# Side-chain replacements in a minibinder against an SMI1/KNR4 family protein

The target is an SMI1/KNR4 family protein from Streptomyces griseochromogenes.

Target sequence: MSDAYSPIPELNQLKEFQDSLGGQFFAPGFELMKYNKGLDWFCGDAPDAYLDRLIPFAYATHSGSYYALWRCDDRTDLATLPVIFFGDEGDLWVEASNLRELFQSLALEPDDPEDRARLASSRQRYLVWLQQNFGLAPLGNSDDVDGENLASYTQRFAVWVSEFASDDLLDDVLSALGVDIPTP

Starting binder sequence: MSYRQRGLLALLRANSAARLERLHRKDPERSPAEVLFMDLVERFGKRFSEEALREVADEYMREQ

In silico complex, binder last:
Amino acid sequence: MSDAYSPIPELNQLKEFQDSLGGQFFAPGFELMKYNKGLDWFCGDAPDAYLDRLIPFAYATHSGSYYALWRCDDRTDLATLPVIFFGDEGDLWVEASNLRELFQSLALEPDDPEDRARLASSRQRYLVWLQQNFGLAPLGNSDDVDGENLASYTQRFAVWVSEFASDDLLDDVLSALGVDIPTP
Amino acid sequence: MSYRQRGLLALLRANSAARLERLHRKDPERSPAEVLFMDLVERFGKRFSEEALREVADEYMREQ
């Protein structure tokens, strides 16, 4: 039996779109990787309790940064999980409160003029696809959204990550997330 | 402001007063707004443009 790319219908739809571009990017450096790809995090030192809660699914930049879903609880609708950005230089943040929000973020016009020119055609196809398949537009300044979900997930993620970060890294991790957690 | 900027602003409102006070004490000749802006650029400059971070800093300080 041929298996779907992932257990997440939204990612399967994006995979089909990505494949239709024949290797062209539609957002700077974004590319779906093997779903739940094993990554050599912390040079293989990360405990299973940490790794079992993260589902890597995409490269986020050309430089080896990536997105992962954070299984902050045992919900079954994985598309509703927050998306974490893991940067290649230790950057770390909650990128989106759910997968559809990530899709809207990927639709934003690139800041870099070279990227805007290079990606213009594929980005336009992505915008059409996003509207047709999800009824979504690029992430905007909606008055219905006040950012509190992102802030809440960020604070929860910081608490959770602090259980695993070495003493040497903890301050850097909390600073990158923008959270000031008192030490015990 | 964008949604991502609003998320950062919400996080700052929940978490940043004590940190900003400590940072300002170390650099008392700068305004609290400039101290905050410089801190945001250092921590979030890869995620946000300086213009976006200035908007967030200014909005945070408007309510102080």

All structures and outcomes here are computed predictions, and no affinity has been measured.

## 1. Positions 10 and 43

The binder variant with alanine 10 to glycine and arginine 43 to asparagine loses much of its predicted affinity. In the parent (the best design so far, here the starting binder), Ala10 in helix 1 grazes target Asp146 to Glu148 and Ala151, while Arg43 in helix 3 rests against target Ser175. The variant cannot be placed reliably. Glycine may weaken helix 1, but the two effects are not separated.

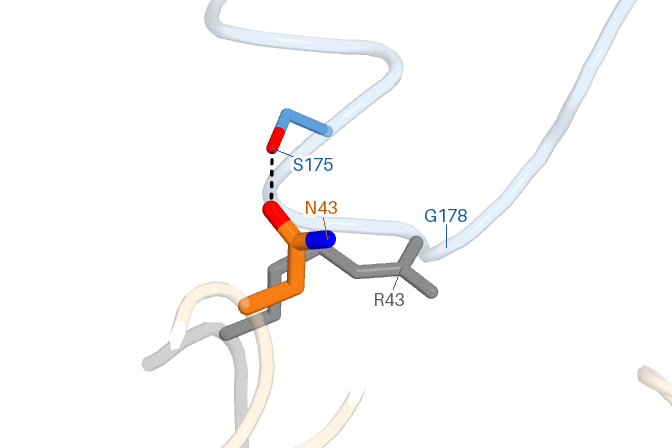
Arginine 43 to asparagine near target Ser175 and Gly178, with the old side chain gray, the new one orange and target residues blue. Here and below, any dashes link polar atoms that lie close in one sampled model; a bond that most other predictions lack is treated as absent in the text.

## 2. Positions 44 and 46

Consider phenylalanine 44 to methionine and lysine 46 to arginine, both in helix 3. Relative to the parent, predicted affinity is raised. Binder Phe44 lies against target Gly178, whereas Met44 only brushes it, Ser175 and Ala176. Lys46 forms salt bridges with target Glu89 and Asp91; Arg46 keeps the latter and also presses against Asp91, plausibly helped by its broad guanidinium group. Both replacements are carried forward.

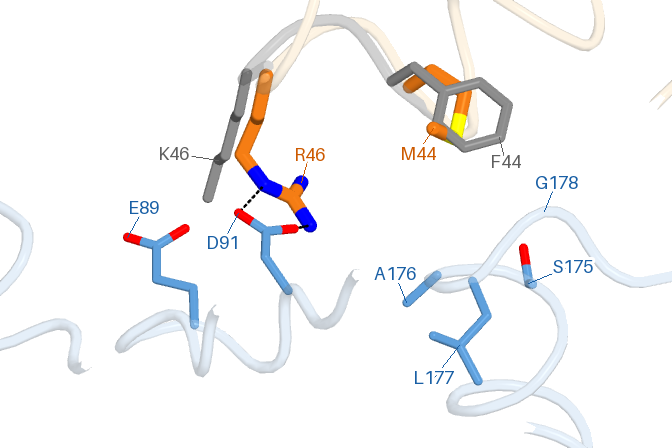
Lysine 46 to arginine and phenylalanine 44 to methionine, with target Glu89, Asp91 and Ser175 to Gly178.

## 3. Positions 6, 11 and 47

Incorporating arginine 6 to tyrosine, leucine 11 to asparagine and arginine 47 to leucine is expected to reduce affinity sharply. The parent's Arg6 hydrogen-bonds to the backbone of target Val145, and its Leu11 nestles against target Thr154, Gln155, Gly178 and Val179. Its Arg47 lies on target Trp93 and bonds to the Val94 backbone. No dependable complex emerges, perhaps because three anchors change character at once.

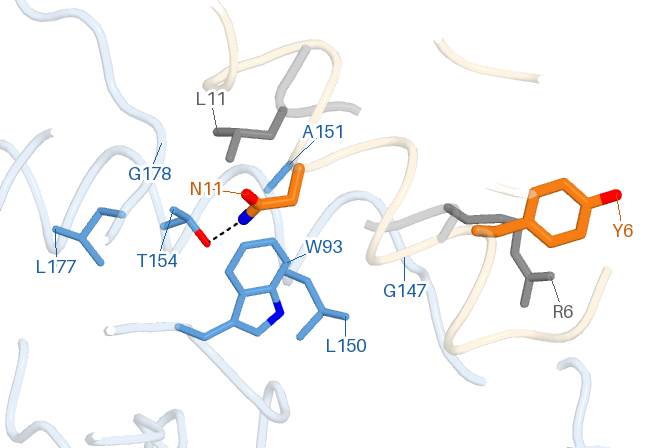
Leucine 11 to asparagine and arginine 6 to tyrosine, with target residues including Trp93, Leu150, Thr154 and Gly178.

## 4. Positions 7, 17 and 38

The variant with glycine 7 to alanine, alanine 17 to glycine and methionine 38 to phenylalanine gains predicted affinity. Binder Gly7 hardly reaches the target, but Ala7 seats against target Gly147 and Leu150; its methyl group may fill a gap and steady helix 1. Gly17 skims target Asp180, and position 38 stays out of contact. Binder Arg4 gains a hydrogen bond to target Ser105 and binder Asn15 engages Gly178 and Asp180, while binder Arg22 loses its salt bridge to Asp180. All three replacements enter the parent, with individual contributions unresolved.

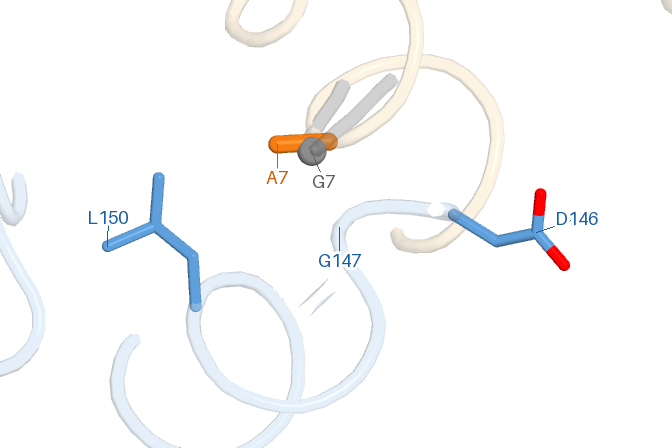
Glycine 7 to alanine beside target Asp146, Gly147 and Leu150.

## 5. Positions 3 and 19

Consider tyrosine 3 to arginine and arginine 19 to phenylalanine. Modelled affinity falls far below the parent's. Binder Tyr3 hydrogen-bonds to target Glu101 and fits against it, Leu139, Gly147 and Leu150. Arg3 forms a salt bridge with Glu101 and keeps both leucine contacts, but neighboring Arg4 loses its bonds to target Glu95 and Ser105. Phe19 still touches target Asp180, without arginine's complementary charge. The new salt bridge apparently cannot offset these losses.

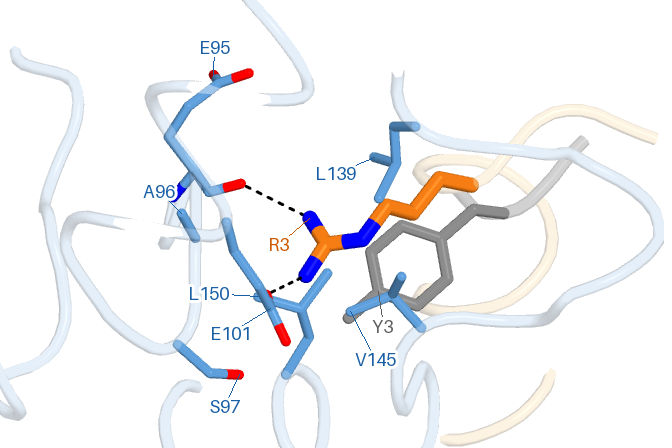
Tyrosine 3 to arginine, with target residues including Glu95, Glu101, Leu139 and Leu150.

## 6. Positions 3 and 4

Incorporating tyrosine 3 to arginine and arginine 4 to threonine is predicted to cut affinity heavily. Binder Arg3 again pairs with target Glu101 and gives up tyrosine's contact with Gly147. Thr4, short and uncharged, makes no lasting contact where Arg4 holds target Glu95 and Ser105. Moving the positive charge along by one residue seems a poor substitute for the original pair.

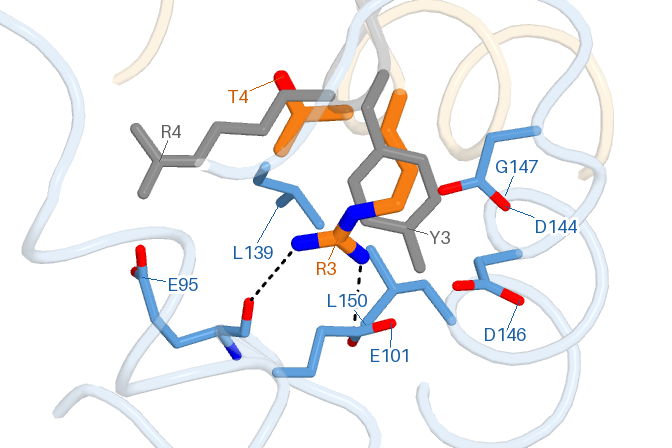
Tyrosine 3 to arginine and arginine 4 to threonine, with target residues including Glu95, Glu101 and Leu139.

## 7. Positions 3 and 6

The variant with tyrosine 3 to glutamine and arginine 6 to tyrosine loses a great deal of computed affinity. Its placement is too uncertain to assign contacts. Glutamine lacks the ring that binder Tyr3 sets against target Leu139 and Leu150, and Tyr6 removes a positive charge beside the acidic target loop around Val145. Either could matter.

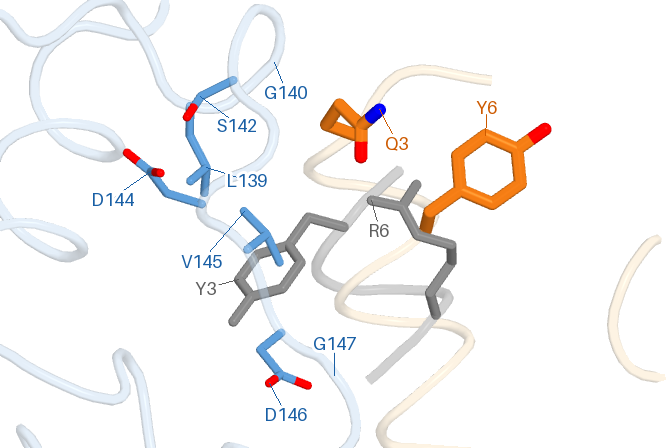
Tyrosine 3 to glutamine and arginine 6 to tyrosine, with target residues including Leu139, Val145 and Asp146.

## 8. Positions 3, 7 and 43

Consider tyrosine 3 to lysine, alanine 7 to tyrosine and arginine 43 to histidine. Predicted affinity is greatly lowered, and no credible binding mode is found. Binder Ala7 already sits close to target Gly147 and Leu150, so a tyrosine probably crowds the site. The variant also lacks the Tyr3 ring and the arginine that hydrogen-bonds to target Ser175.

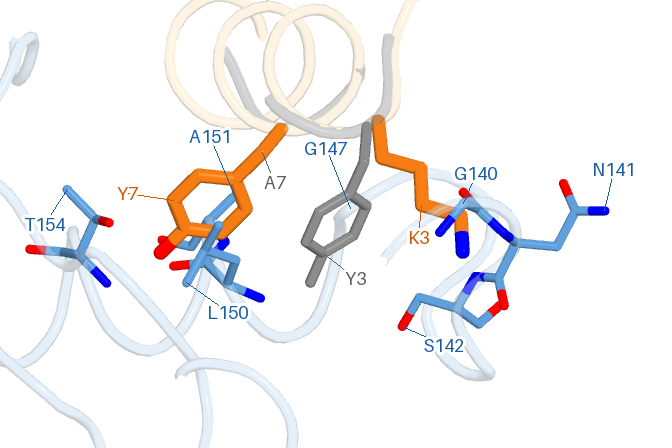
Tyrosine 3 to lysine and alanine 7 to tyrosine, laid onto the parent's pose, with target residues including Gly147, Leu150 and Ala151.

## 9. Positions 4 and 14

Incorporating arginine 4 to tryptophan and alanine 14 to leucine is expected to reduce affinity steeply. The model settles on no trustworthy arrangement. Tryptophan cannot reproduce binder Arg4's salt bridge to target Glu95, and leucine adds bulk where binder Ala14 just reaches target Gln155.

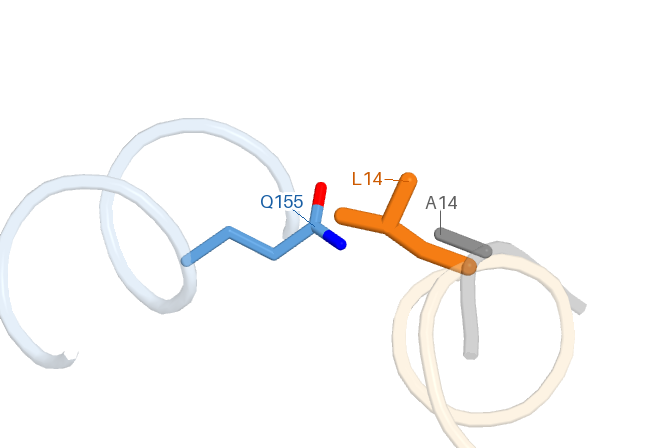
Alanine 14 to leucine, laid onto the parent's pose, beside target Gln155.

## 10. Positions 3 and 15

The variant with tyrosine 3 to phenylalanine and asparagine 15 to glycine loses predicted affinity. Binder Phe3 preserves the ring's packing but has no hydroxyl to bond with target Glu101. Gly15 abandons Asn15's hydrogen bonds to the backbone of target Gly178 and Asp180. The decline is milder than with the other position 3 variants so far, which suggests a role for the ring, although the accompanying replacements differ.

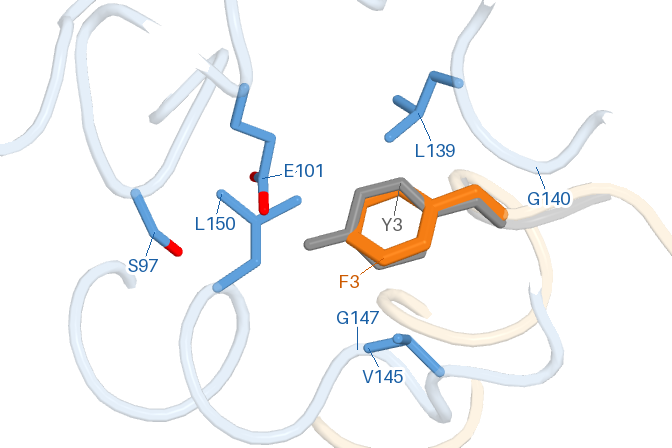
Tyrosine 3 to phenylalanine, with target residues including Glu101, Leu139, Gly147 and Leu150.

## 11. Positions 10 and 14

Consider alanine 10 to lysine and alanine 14 to tyrosine. Against the parent, modelled affinity drops substantially. Binder Lys10 turns alanine's simple contact with target Glu148 into a salt bridge, and Tyr14 hydrogen-bonds to Glu148 while leaning on Ala151 and Gln155. These additions do not explain the decline. Binder Asn15 loses its bond to target Gly178, so the larger side chains may displace helix 1.

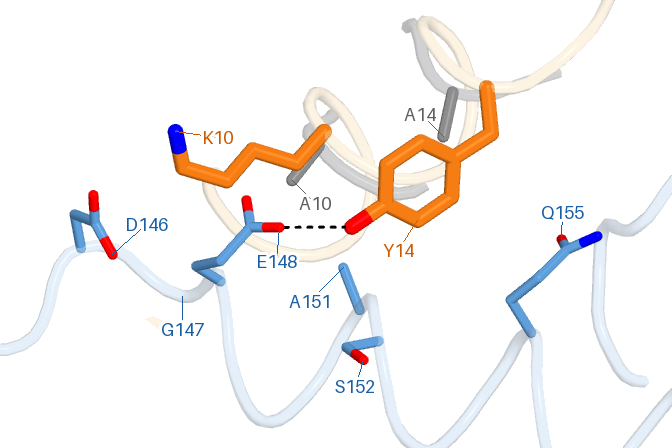
Alanine 10 to lysine and alanine 14 to tyrosine, with target residues including Glu148, Ala151 and Gln155.

## 12. Positions 10 and 44

Incorporating alanine 10 to arginine and methionine 44 to phenylalanine is predicted to reduce affinity severely, leaving the complex undefined. The parent's Ala10 abuts target Glu148, and its Met44 lightly meets target Ser175 to Gly178. Because the starting binder accommodates Phe44, the long Arg10 is the likelier cause, despite the acidic target residues nearby.

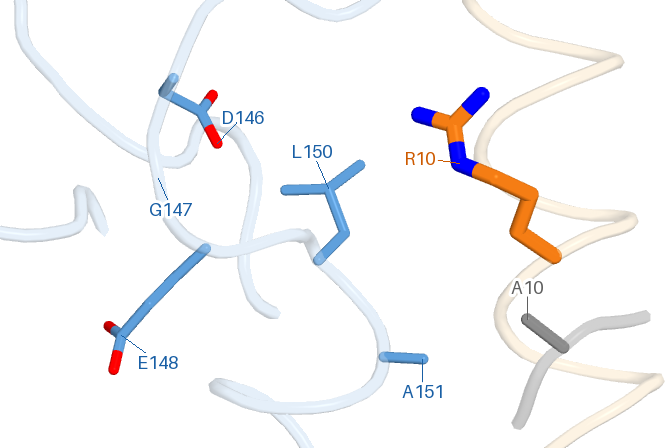
Alanine 10 to arginine, with target residues including Asp146, Glu148 and Ala151.

## 13. Positions 6 and 43

The variant with arginine 6 to lysine and arginine 43 to asparagine roughly keeps its predicted affinity. Binder Lys6 trades the hydrogen bond to target Val145 for contact with Asp146. Asn43 stays against target Ser175 without arginine's hydrogen bonds, and new bonds from binder Ser16 and Ala18 to target Asp180 may compensate. This tolerance points toward Gly10 as the liability in variant 1, although that parent differs. Neither replacement is retained.

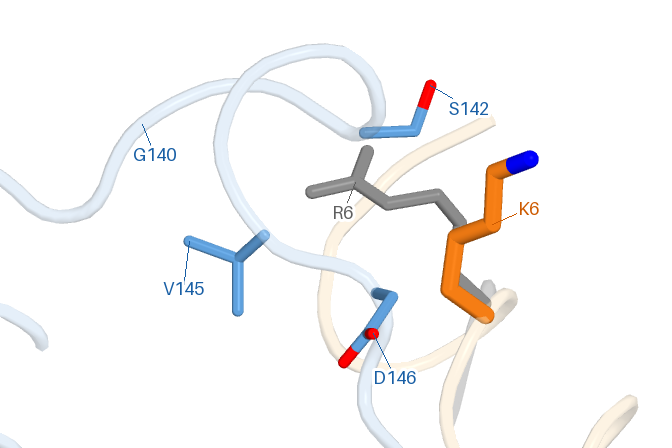
Arginine 6 to lysine near target Gly140, Ser142, Val145 and Asp146.

## 14. Positions 6 and 44

Consider arginine 6 to methionine and methionine 44 to tyrosine. Computed affinity is lowered by a wide margin. Binder Met6 touches target Val145 but lacks arginine's hydrogen bond and charge. Tyr44 gains a bond to the backbone of target Gly178, yet binder Ala7, Arg19 and Arg43 lose contacts with target Gly147, Asp180 and Ser175, respectively. Since Lys6 is tolerated, the missing charge may contribute, as may tyrosine's bulk.

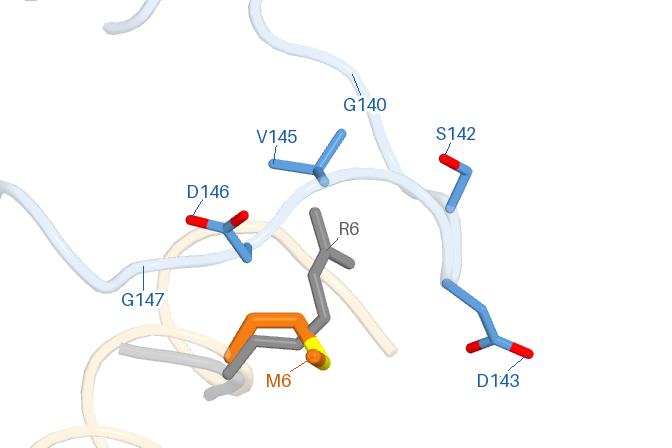
Arginine 6 to methionine, with target residues including Asp143, Val145 and Asp146.

## 15. Positions 16 and 58

Incorporating serine 16 to glycine and aspartate 58 to glutamate is expected to boost affinity. Neither binder position contacts the target consistently, before or after. Binder Asn15 gains contact with target Val179, while Ala10 and Arg43 shed some contacts, so the interface offers no clear explanation. Glycine may ease the turn after helix 1, and glutamate generally suits a helix better than aspartate, which could help helix 4. Both are carried forward.

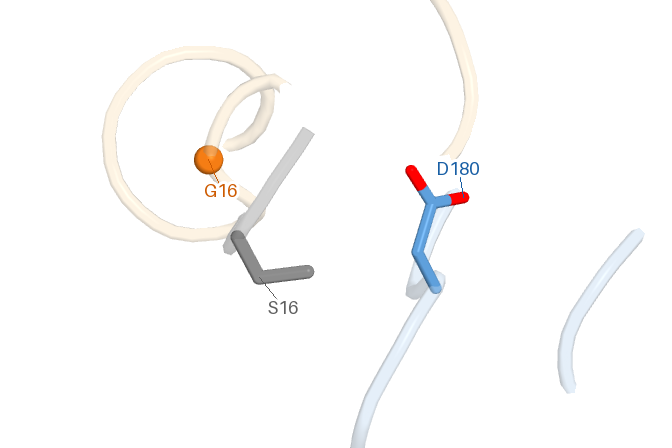
Serine 16 to glycine, with target Asp180.

## 16. Positions 3, 14 and 46

The variant with tyrosine 3 to histidine, alanine 14 to isoleucine and arginine 46 to glutamate suffers a large predicted loss of affinity. Binder His3 lacks tyrosine's hydrogen bond to target Glu101 and its contacts with Gly147 and Leu150, and Arg4 releases target Glu95 and Ser105. Ile14 makes only glancing contact. Binder Glu46 faces target Glu89 and Asp91, probably meeting repulsion where Arg46 forms salt bridges. The parent stands.

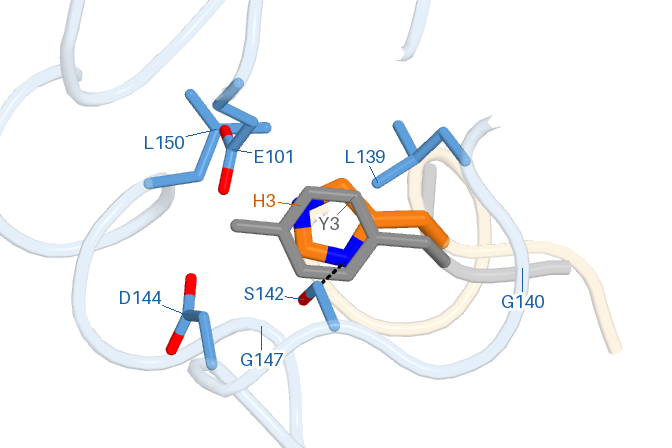
Tyrosine 3 to histidine, with target residues including Glu101, Leu139, Asp144 and Leu150.

## Final design and target preferences

Variant 15 is the best design overall, with a confidently modelled interface and predicted affinity far above that of the starting binder. It carries Ala7, Gly16, Gly17, Phe38, Met44, Arg46 and Glu58.

Final binder sequence: MSYRQRALLALLRANGGARLERLHRKDPERSPAEVLFFDLVERMGRRFSEEALREVAEEYMREQ

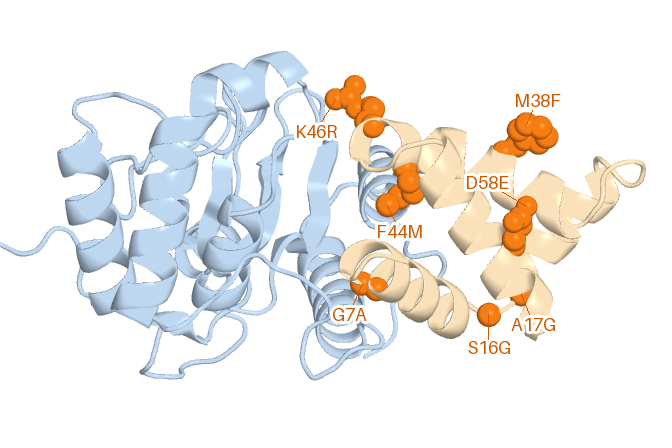
The final complex, with the target pale blue, the binder pale orange and side chains that differ from the start as orange spheres.

Because replacements are tested in groups, preferences at single positions are inferences. In binder helix 1, the predictions favor Tyr3, with its ring against target Leu139 and Leu150 and its hydroxyl at Glu101. They also favor Arg4 for target Glu95 and Ser105, and arginine or lysine at position 6 for the loop around target Asp146. Small alanines suit positions 7, 10 and 14, while Leu11 supplies a nonpolar contact near target Thr154 and Val179, and Asn15 bonds to target Gly178 and Asp180.

In binder helix 3, they favor a positive charge at position 46 for target Glu89 and Asp91, Arg47 against target Trp93, and flexible methionine at position 44. Position 43 accepts arginine or asparagine. The predictions disfavor replacing Tyr3, removing positive charge at positions 4, 6 or 46, and adding bulk at positions 7, 10 or 14, even when the larger side chain makes a new salt bridge or hydrogen bond.